Target, a DUF3889 domain-containing protein from Bacillaceae: MNRILILLLLCLPAVLVQEQTQASAEAHVQSYEEYGRVAMKKTMEKYPGAQITDYLHVGKKTKGIISTETFKLVLKERGKTFEIFVYVEYNEKTKKVTNVTFKDA

Starting nanobody, numbered sequentially along the chain: QVQLVESGGGLVQAGGSLRLSCAASGRLNGRGISGWFRQAPGKEREFVAVVLSSDILPDYAHSVKGRFTISRDNAKNTVYLQMNSLKPEDTAVYYCAVIDFLPRGRLSQYWGQGTQVTVSS

This is the structural model for those sequences.
């Protein structure tokens, strides 16, 4: 009787070990997040009839004090799906956006 | 899911004012994008005003700049469009839209049902 209860209590630590495999906290979007919001804002302005269905941060390139964040967006308009690239250029020291350009994928 | 409901539309004389409201039924985080768009009969939907989570940097269509003001009340989960000096050319269905940014780089974009604005001469 008591030894069965002890075995059940030992099984409870195995459940607690499962708690020790806690999932890592979800990492938030890094420094490009604000420029992604700028890309979305400018895309809504340029394509007011489209639904933005997905996006991908492609990468960052820096040349001197100018950095460019590149995003690929998936748009749907009138039943057609297409992709665009959005380039958000900013001054690396001030972090202020200096230009936003678009290219068809 | 978030639902957006526009209100404040109606019939107004040229030179008059209206304030549109867009209330969200669910919780939006404070880092989203809010905007107003409009569609006149026989025309494509056009951009009117867009603002990021802060009011520091709103953008306006050239045709409404100086007359329209977009603002947010985060406590009420509501976006406003103050429309002054209205013209017959402003006659359209006005839609609000919100992009909400989700974890892991995902997004959701919501549209309201629209509210009619009619400006008579």
């Amino acid at each position: 009787m008591n030894r069965i209860l002890i075995l059940l209590l030992l099984c409870l630590p195995a459940v607690l070990v499962q708690e020790q495999t806690q999932a890592s906290a979800e990492a938030h979007v890094q420094s490009y997040e604000e420029y992604g919001r700028v890309a979305m804002k400018k895309t809504m302005e340029k394509y007011p009839g489209a639904q933005i269905t997905d996006y991908l941060h492609v990468g960052k390139k820096t040349k001197g004090i100018i950095s460019t964040e590149t995003f690929k967006l998936v748009l749907k308009e009138r039943g057609k799906t297409f992709e665009i690239f959005v380039y958000v250029e900013y001054n690396e020291k001030t972090k202020k956006v200096t230009n936003v350009t678009f290219k068809d994928a | 899911q978030v639902q957006l409901v526009e209100s404040g539309g109606g019939l107004v004389q040229a030179g008059g004012s209206l304030r549109l409201s867009c209330a969200a039924s669910g919780r939006l985080n404070g880092r989203g994008i809010s905007g107003w768009f409009r569609q006149a009969p026989g025309k494509e939907r056009e951009f009117v005003a867009v603002v990021l989570s802060s009011d520091i940097l709103p953008d306006y269509a050239h045709s409404v700049k100086g007359r329209f003001t977009i603002s947010r009340d985060n406590a009420k989960n509501t976006v406003y469009l103050q429309m002054n000096s209205l013209k017959p050319e402003d006659t359209a269905v006005y839609y609000c839209a919100v992009i909400d940014f989700l974890p892991r780089g995902r997004l959701s974009q919501y549209w309201g049902q629209g509210t009619q604005v009619t400006v008579s001469s």

The site combined a helical face of the target, from Glu33 to Glu45, with a loop beginning at Pro48, a strand from Gln51 to Tyr55, and Arg78 in another loop. All structures and outcomes here were model predictions, untested by experiment. Each step was compared with the parent, the best design up to that point.

## Step 1: R31I and I33Y

In CDR1, Arg31 formed a salt bridge with target Glu33 but lay near the like-charged Arg37, while Ile33 rested against target Arg37, Met40, Lys41 and Met44. Changing both was predicted to diminish binding sharply. No reliable complex emerged, perhaps because tyrosine crowded the helix, though neither change was isolated.

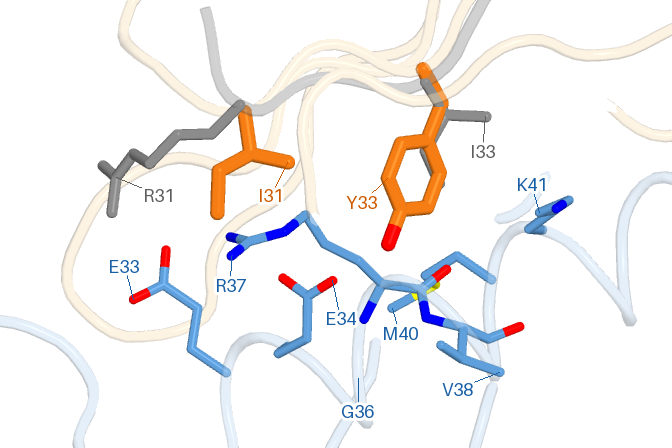
R31I and I33Y overlaid on the parent's pose near target Glu33, Arg37 and Met40, with old side chains gray, new ones orange and target residues blue. These views use one predicted model apiece and draw its polar contacts as dashes; the description keeps to bonds found in a majority of the models.

## Step 2: Q109M

Gln109 in CDR3 lay against target Gln51 and hydrogen-bonded to the strand at Gln51 and Ile52. With methionine, the design was far less likely to bind, by the model. Its placement was uncertain, leaving no contacts to explain the loss.

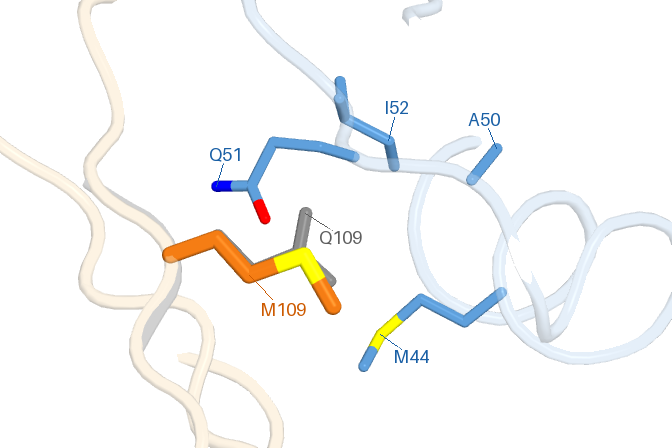
Q109M overlaid on the parent's pose near target Gln51 and Ile52.

## Step 3: L52F

Leu52 in CDR2 leaned on target Arg37 and Lys41. Phenylalanine underperformed badly in silico and gave no dependable pose. A rigid ring may have fitted poorly between these long side chains.

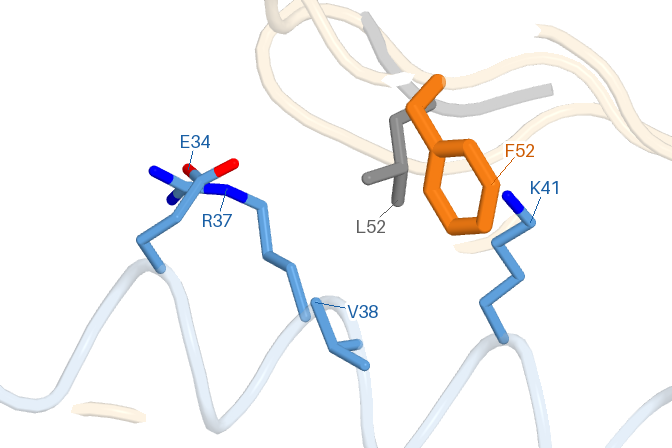
L52F overlaid on the parent's pose near target Arg37 and Lys41.

## Step 4: I33Y and V50E

Ile33 sat on the target helix, and Val50 in CDR2 touched target Lys41. The pair was expected to reduce affinity greatly. The model found no convincing complex, so any pairing of glutamate with the lysine could not be judged.

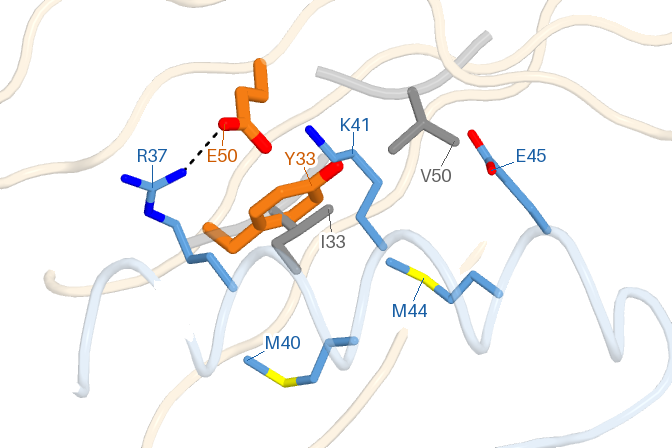
I33Y and V50E near target Met40, Lys41 and Glu45.

## Step 5: D59N

Asp59 in CDR2 made salt bridges with target Lys41 and Lys42, close to the like-charged Glu45. The modelled interface deteriorated with asparagine. The amide hydrogen-bonded to Glu45, but here that apparently did not repay the lost salt bridges.

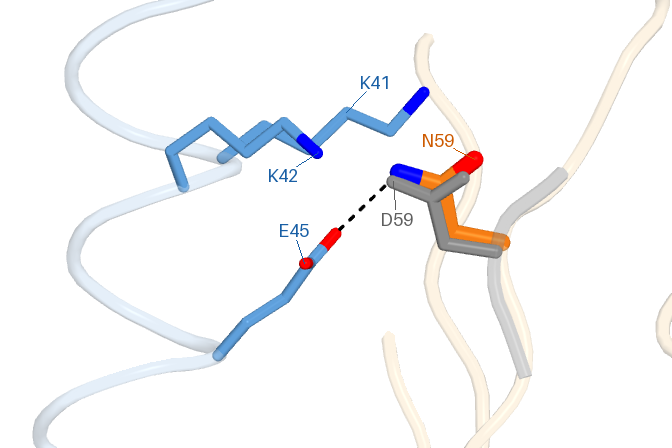
D59N beside target Lys41, Lys42 and Glu45.

## Step 6: R31D and L57I

Arg31 lay between attraction to target Glu33 and repulsion from Arg37, and Leu57 in CDR2 made a backbone hydrogen bond to target Lys41. Together the changes were expected to enhance affinity, and the variant became the parent. Asp31 only grazed Arg37, Ile57 only grazed Lys41, and binder Ile33 drew away from Arg37. Relief of repulsion was a plausible cause, but neither change could be credited alone.

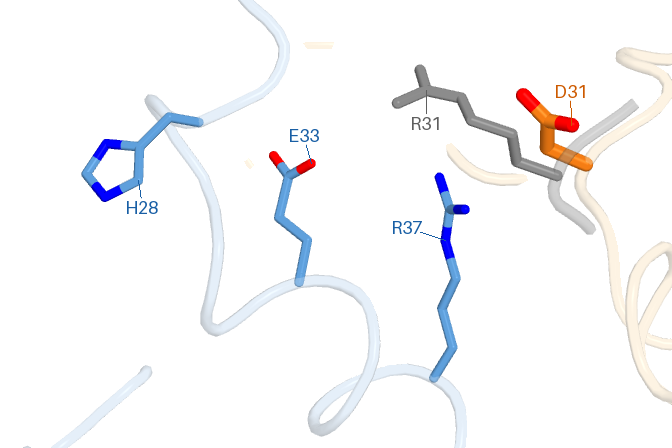
R31D near target His28, Glu33 and Arg37.

## Step 7: D59N

In the new parent, Asp59 still paired with target Lys41 and Lys42. This time asparagine left predicted binding about the same, and it was not kept. It again traded the salt bridges for a hydrogen bond to target Glu45, so the contacts did not explain the milder result.

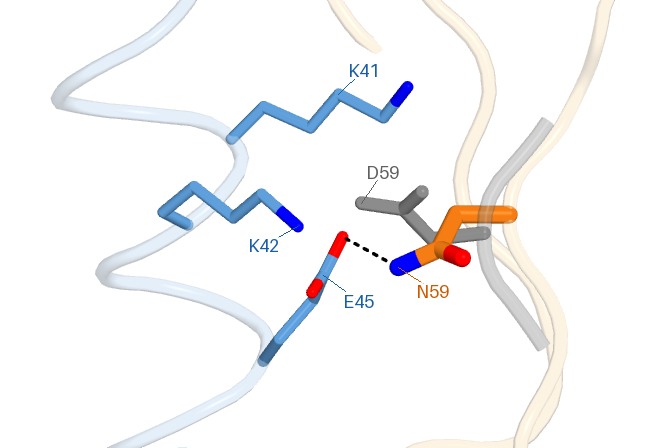
D59N among target Lys41, Lys42 and Glu45.

## Step 8: I33T and V50S

Ile33 covered target Met40, Lys41 and Met44, and Val50 touched Lys41. The smaller, polar pair underperformed in silico. Thr33 hydrogen-bonded to the backbone of target Arg37 but left Met40, which binder Ile99 now reached, while Ser50 stayed on Lys41. Reduced hydrophobic cover probably outweighed the new bond.

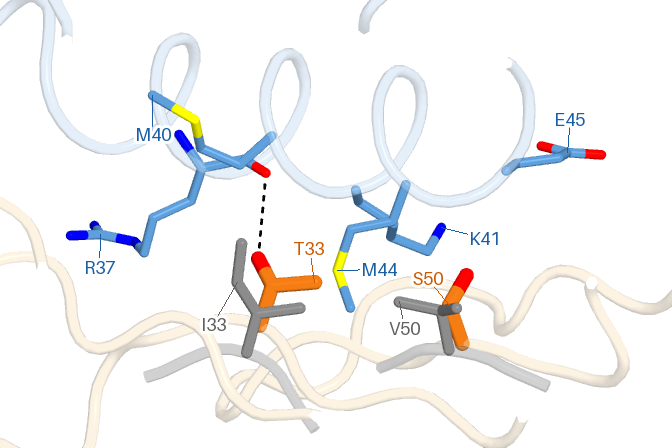
I33T and V50S near target Arg37, Met40, Lys41 and Met44.

## Step 9: Q109M

Gln109 still held the target strand at Gln51 and Ile52. On this parent, methionine was predicted to boost binding, and it was carried forward. It kept the backbone hydrogen bond to Gln51 and nestled against target Met44, Gln51 and Ile52, a largely nonpolar patch that plausibly suited a flexible thioether. The reversal from step 2 suggested that its benefit depended on the changes made in step 6.

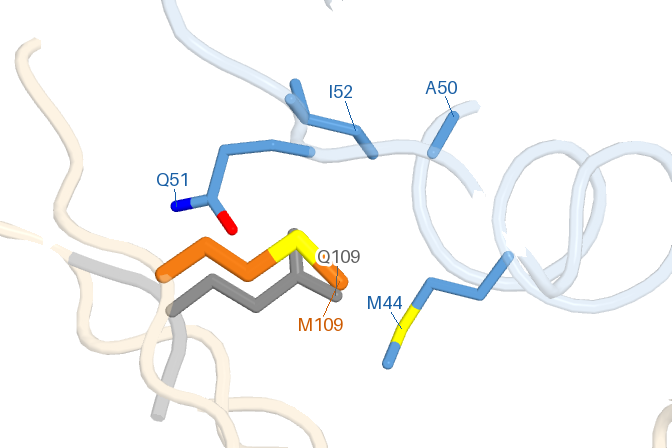
Q109M beside target Met44, Gln51 and Ile52.

## Step 10: I33Y and L52V

Ile33 and Leu52 both touched target Lys41, with Ile33 also on Met40 and Met44, and Leu52 on Arg37. The variant was much less likely to bind, by the model. As in every design carrying Tyr33, no trustworthy pose appeared, which cast suspicion on the large ring without isolating it.

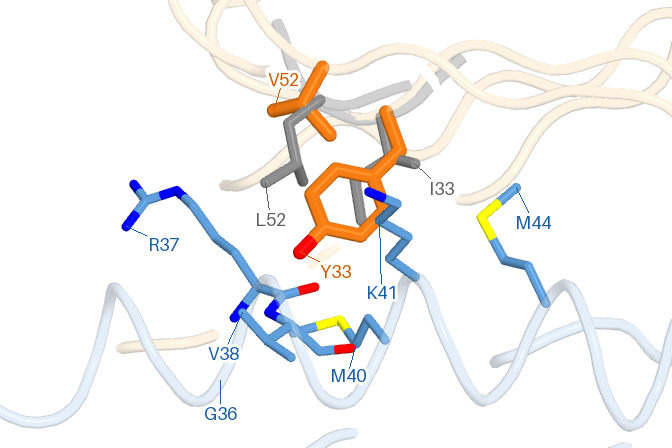
I33Y and L52V overlaid on the parent's pose near target Arg37, Lys41 and Met44.

## Step 11: L52K

Leu52 lay along target Arg37 and Lys41. A steep fall in affinity was expected with lysine, and the complex could not be placed reliably. Charge repulsion may have contributed, although the result with neutral phenylalanine suggested that shape mattered too.

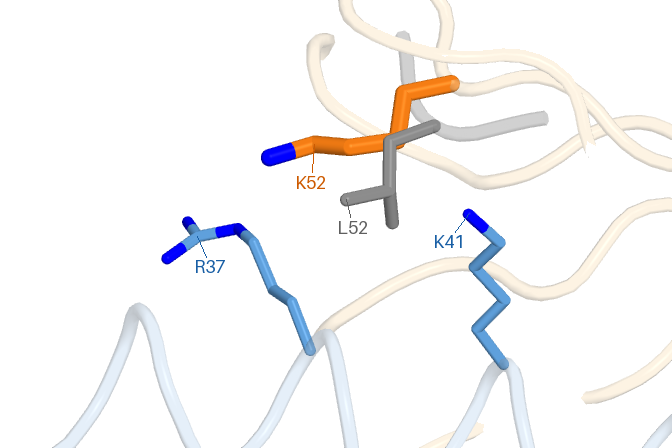
L52K overlaid on the parent's pose near target Arg37 and Lys41.

## Step 12: A97H

Ala97, at the base of CDR3, just brushed target Met44. With histidine, the modelled interface deteriorated severely. His97 made little more contact, while surrounding interactions rearranged: binder Phe37 left target Pro48, and binder Glu44 lost its salt bridge to target Arg78. The added bulk probably shifted the docking.

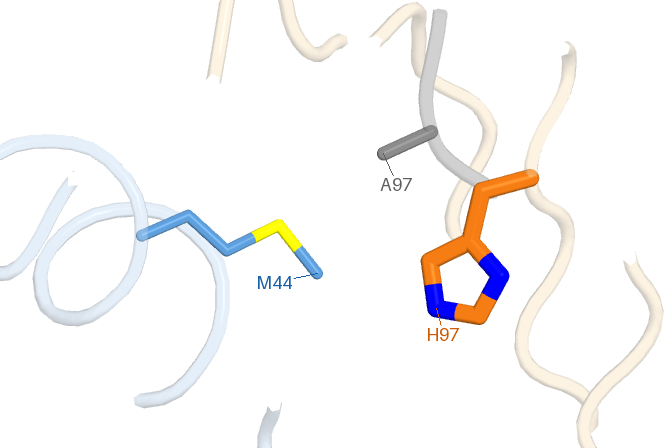
A97H near target Met44.

## Step 13: A97I

Isoleucine next replaced Ala97, at the fringe of target Met44. It was predicted to diminish binding greatly, and no credible pose remained. Together with histidine, this suggested that space there was tight regardless of polarity.

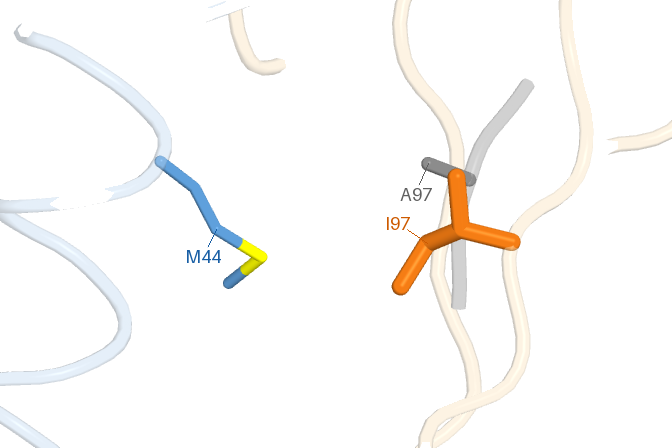
A97I near target Met44.

## Step 14: D59L

Asp59 bridged target Lys41 and Lys42 beside Glu45. Leucine underperformed heavily in silico. It touched only Glu45, and binder Met109 lost target Met44. Unlike asparagine, it offered no hydrogen bond in place of the salt bridges, a likely handicap among charged neighbours.

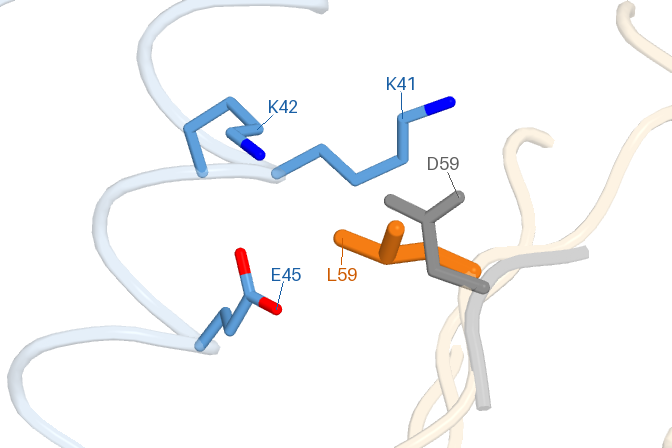
D59L beside target Lys41, Lys42 and Glu45.

## Step 15: F101I and L107Q

In CDR3, Phe101 covered target Arg37 and Met40, while Leu107 reached target Met40, Ile52 and Tyr55. The double change was expected to reduce affinity. Both new residues retained only Met40, so lost nonpolar contact was the likely cost, although its division between them was unknown.

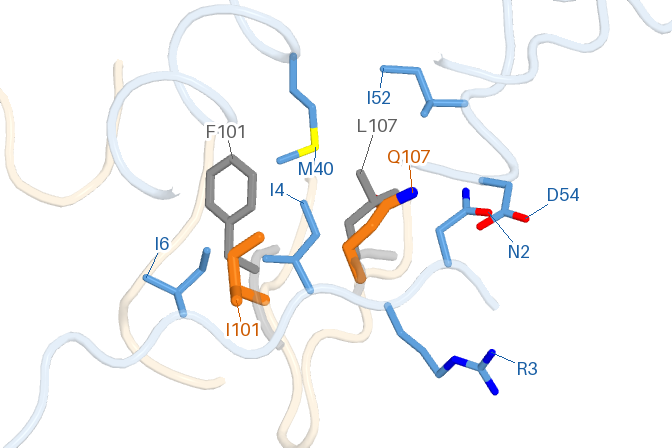
F101I and L107Q near target Met40, Ile52 and Asp54.

## Step 16: D59S and M109Y

Asp59 paired with target Lys41 and Lys42, and Met109 lay against target Met44, Gln51 and Ile52. By the model, this variant was far less likely to bind. Ser59 hydrogen-bonded to target Glu45 without salt bridges. Tyr109 bonded to the Ile52 backbone but left Met44, and binder Phe37 lost both Met44 and Pro48. Either change could have driven the decline.

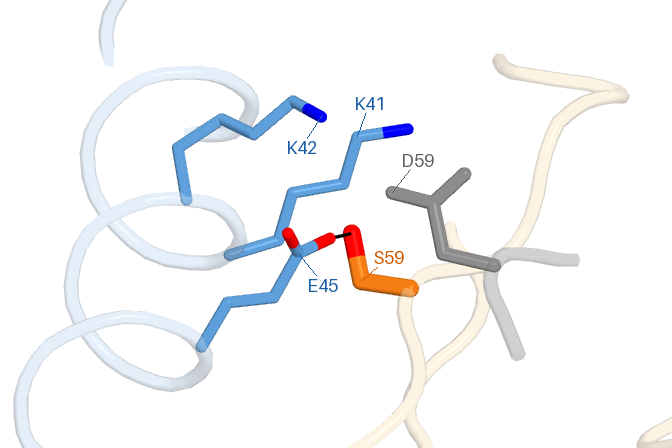
D59S beside target Lys41, Lys42 and Glu45.

## Step 17: I99T and M109T

Ile99 and Met109 of CDR3 both touched target Met44, with Met109 also on the strand. The threonine pair was predicted to diminish binding drastically. No firm pose was found, possibly because short, polar side chains left the methionine poorly covered.

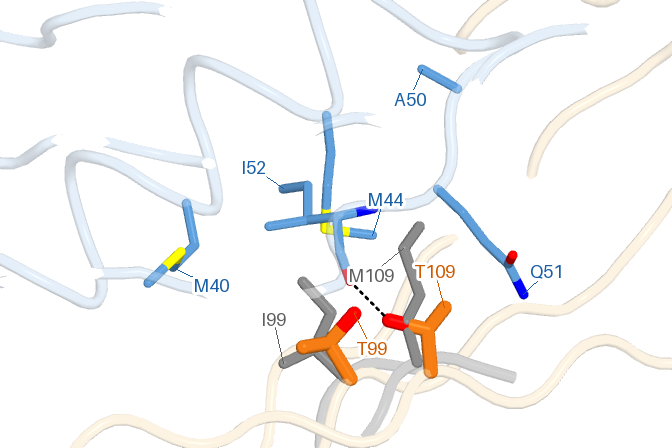
I99T and M109T near target Met40, Met44 and Ile52.

## Step 18: I56D and L107F

Ile56 in CDR2 had no persistent target contact, whereas Leu107 touched target Met40, Ile52 and Tyr55. The variant outperformed the parent in silico and was kept. Phe107 held those contacts and extended along the strand to Thr53 and Asp54, while Asp56 made no lasting contact. The broader ring was the likelier cause, though it was never tried alone.

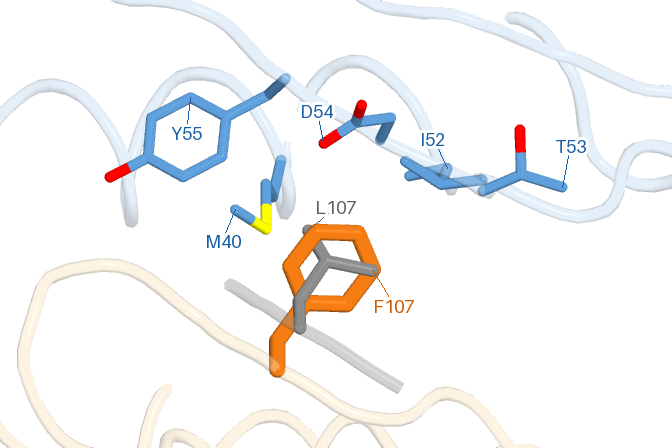
L107F against target Met40 and the strand from Ile52 to Tyr55.

## The final design and its site

The best design came from step 18: QVQLVESGGGLVQAGGSLRLSCAASGRLNGDGISGWFRQAPGKEREFVAVVLSSDDIPDYAHSVKGRFTISRDNAKNTVYLQMNSLKPEDTAVYYCAVIDFLPRGRFSMYWGQGTQVTVSS

It carried R31D, I56D, L57I, L107F and Q109M, and far outperformed the starting nanobody in silico, with a confidently modelled interface. In this complex Asp31 formed a salt bridge with target Arg37, and Ile57 made a backbone hydrogen bond to target Lys41.

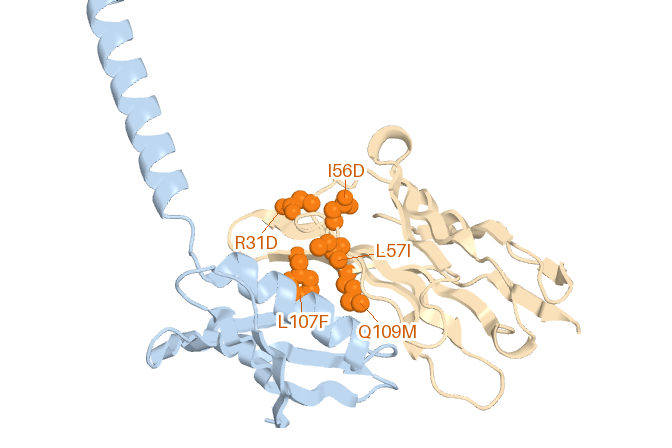
The whole final complex, with the target pale blue, the binder pale orange and side chains that differ from the start as orange spheres.

The predictions favored hydrophobic cover over target Met40 and Met44, supplied by binder Ile33, Ile99 and Phe101. Along the target strand they favored an aromatic ring at binder position 107 and, once positions 31 and 57 had changed, methionine at 109. Framework residues completed the contact, with binder Phe37, Arg45 and Trp111 around target Pro48, and binder Glu44 paired with target Arg78.

On the target's basic helix, the model preferred acidic partners, Asp31 for Arg37 and Asp59 for Lys41 and Lys42, although asparagine at 59 was tolerated in one parent. Medium aliphatic side chains, binder Val50 and Leu52, suited the stems of those basic residues. The predictions argued against enlarging binder Ala97, placing a ring or positive charge at 52, or using leucine at 59. On the weaker evidence of paired changes, they also disfavored tyrosine at 33 and polar replacements for the residues covering the target's two methionines.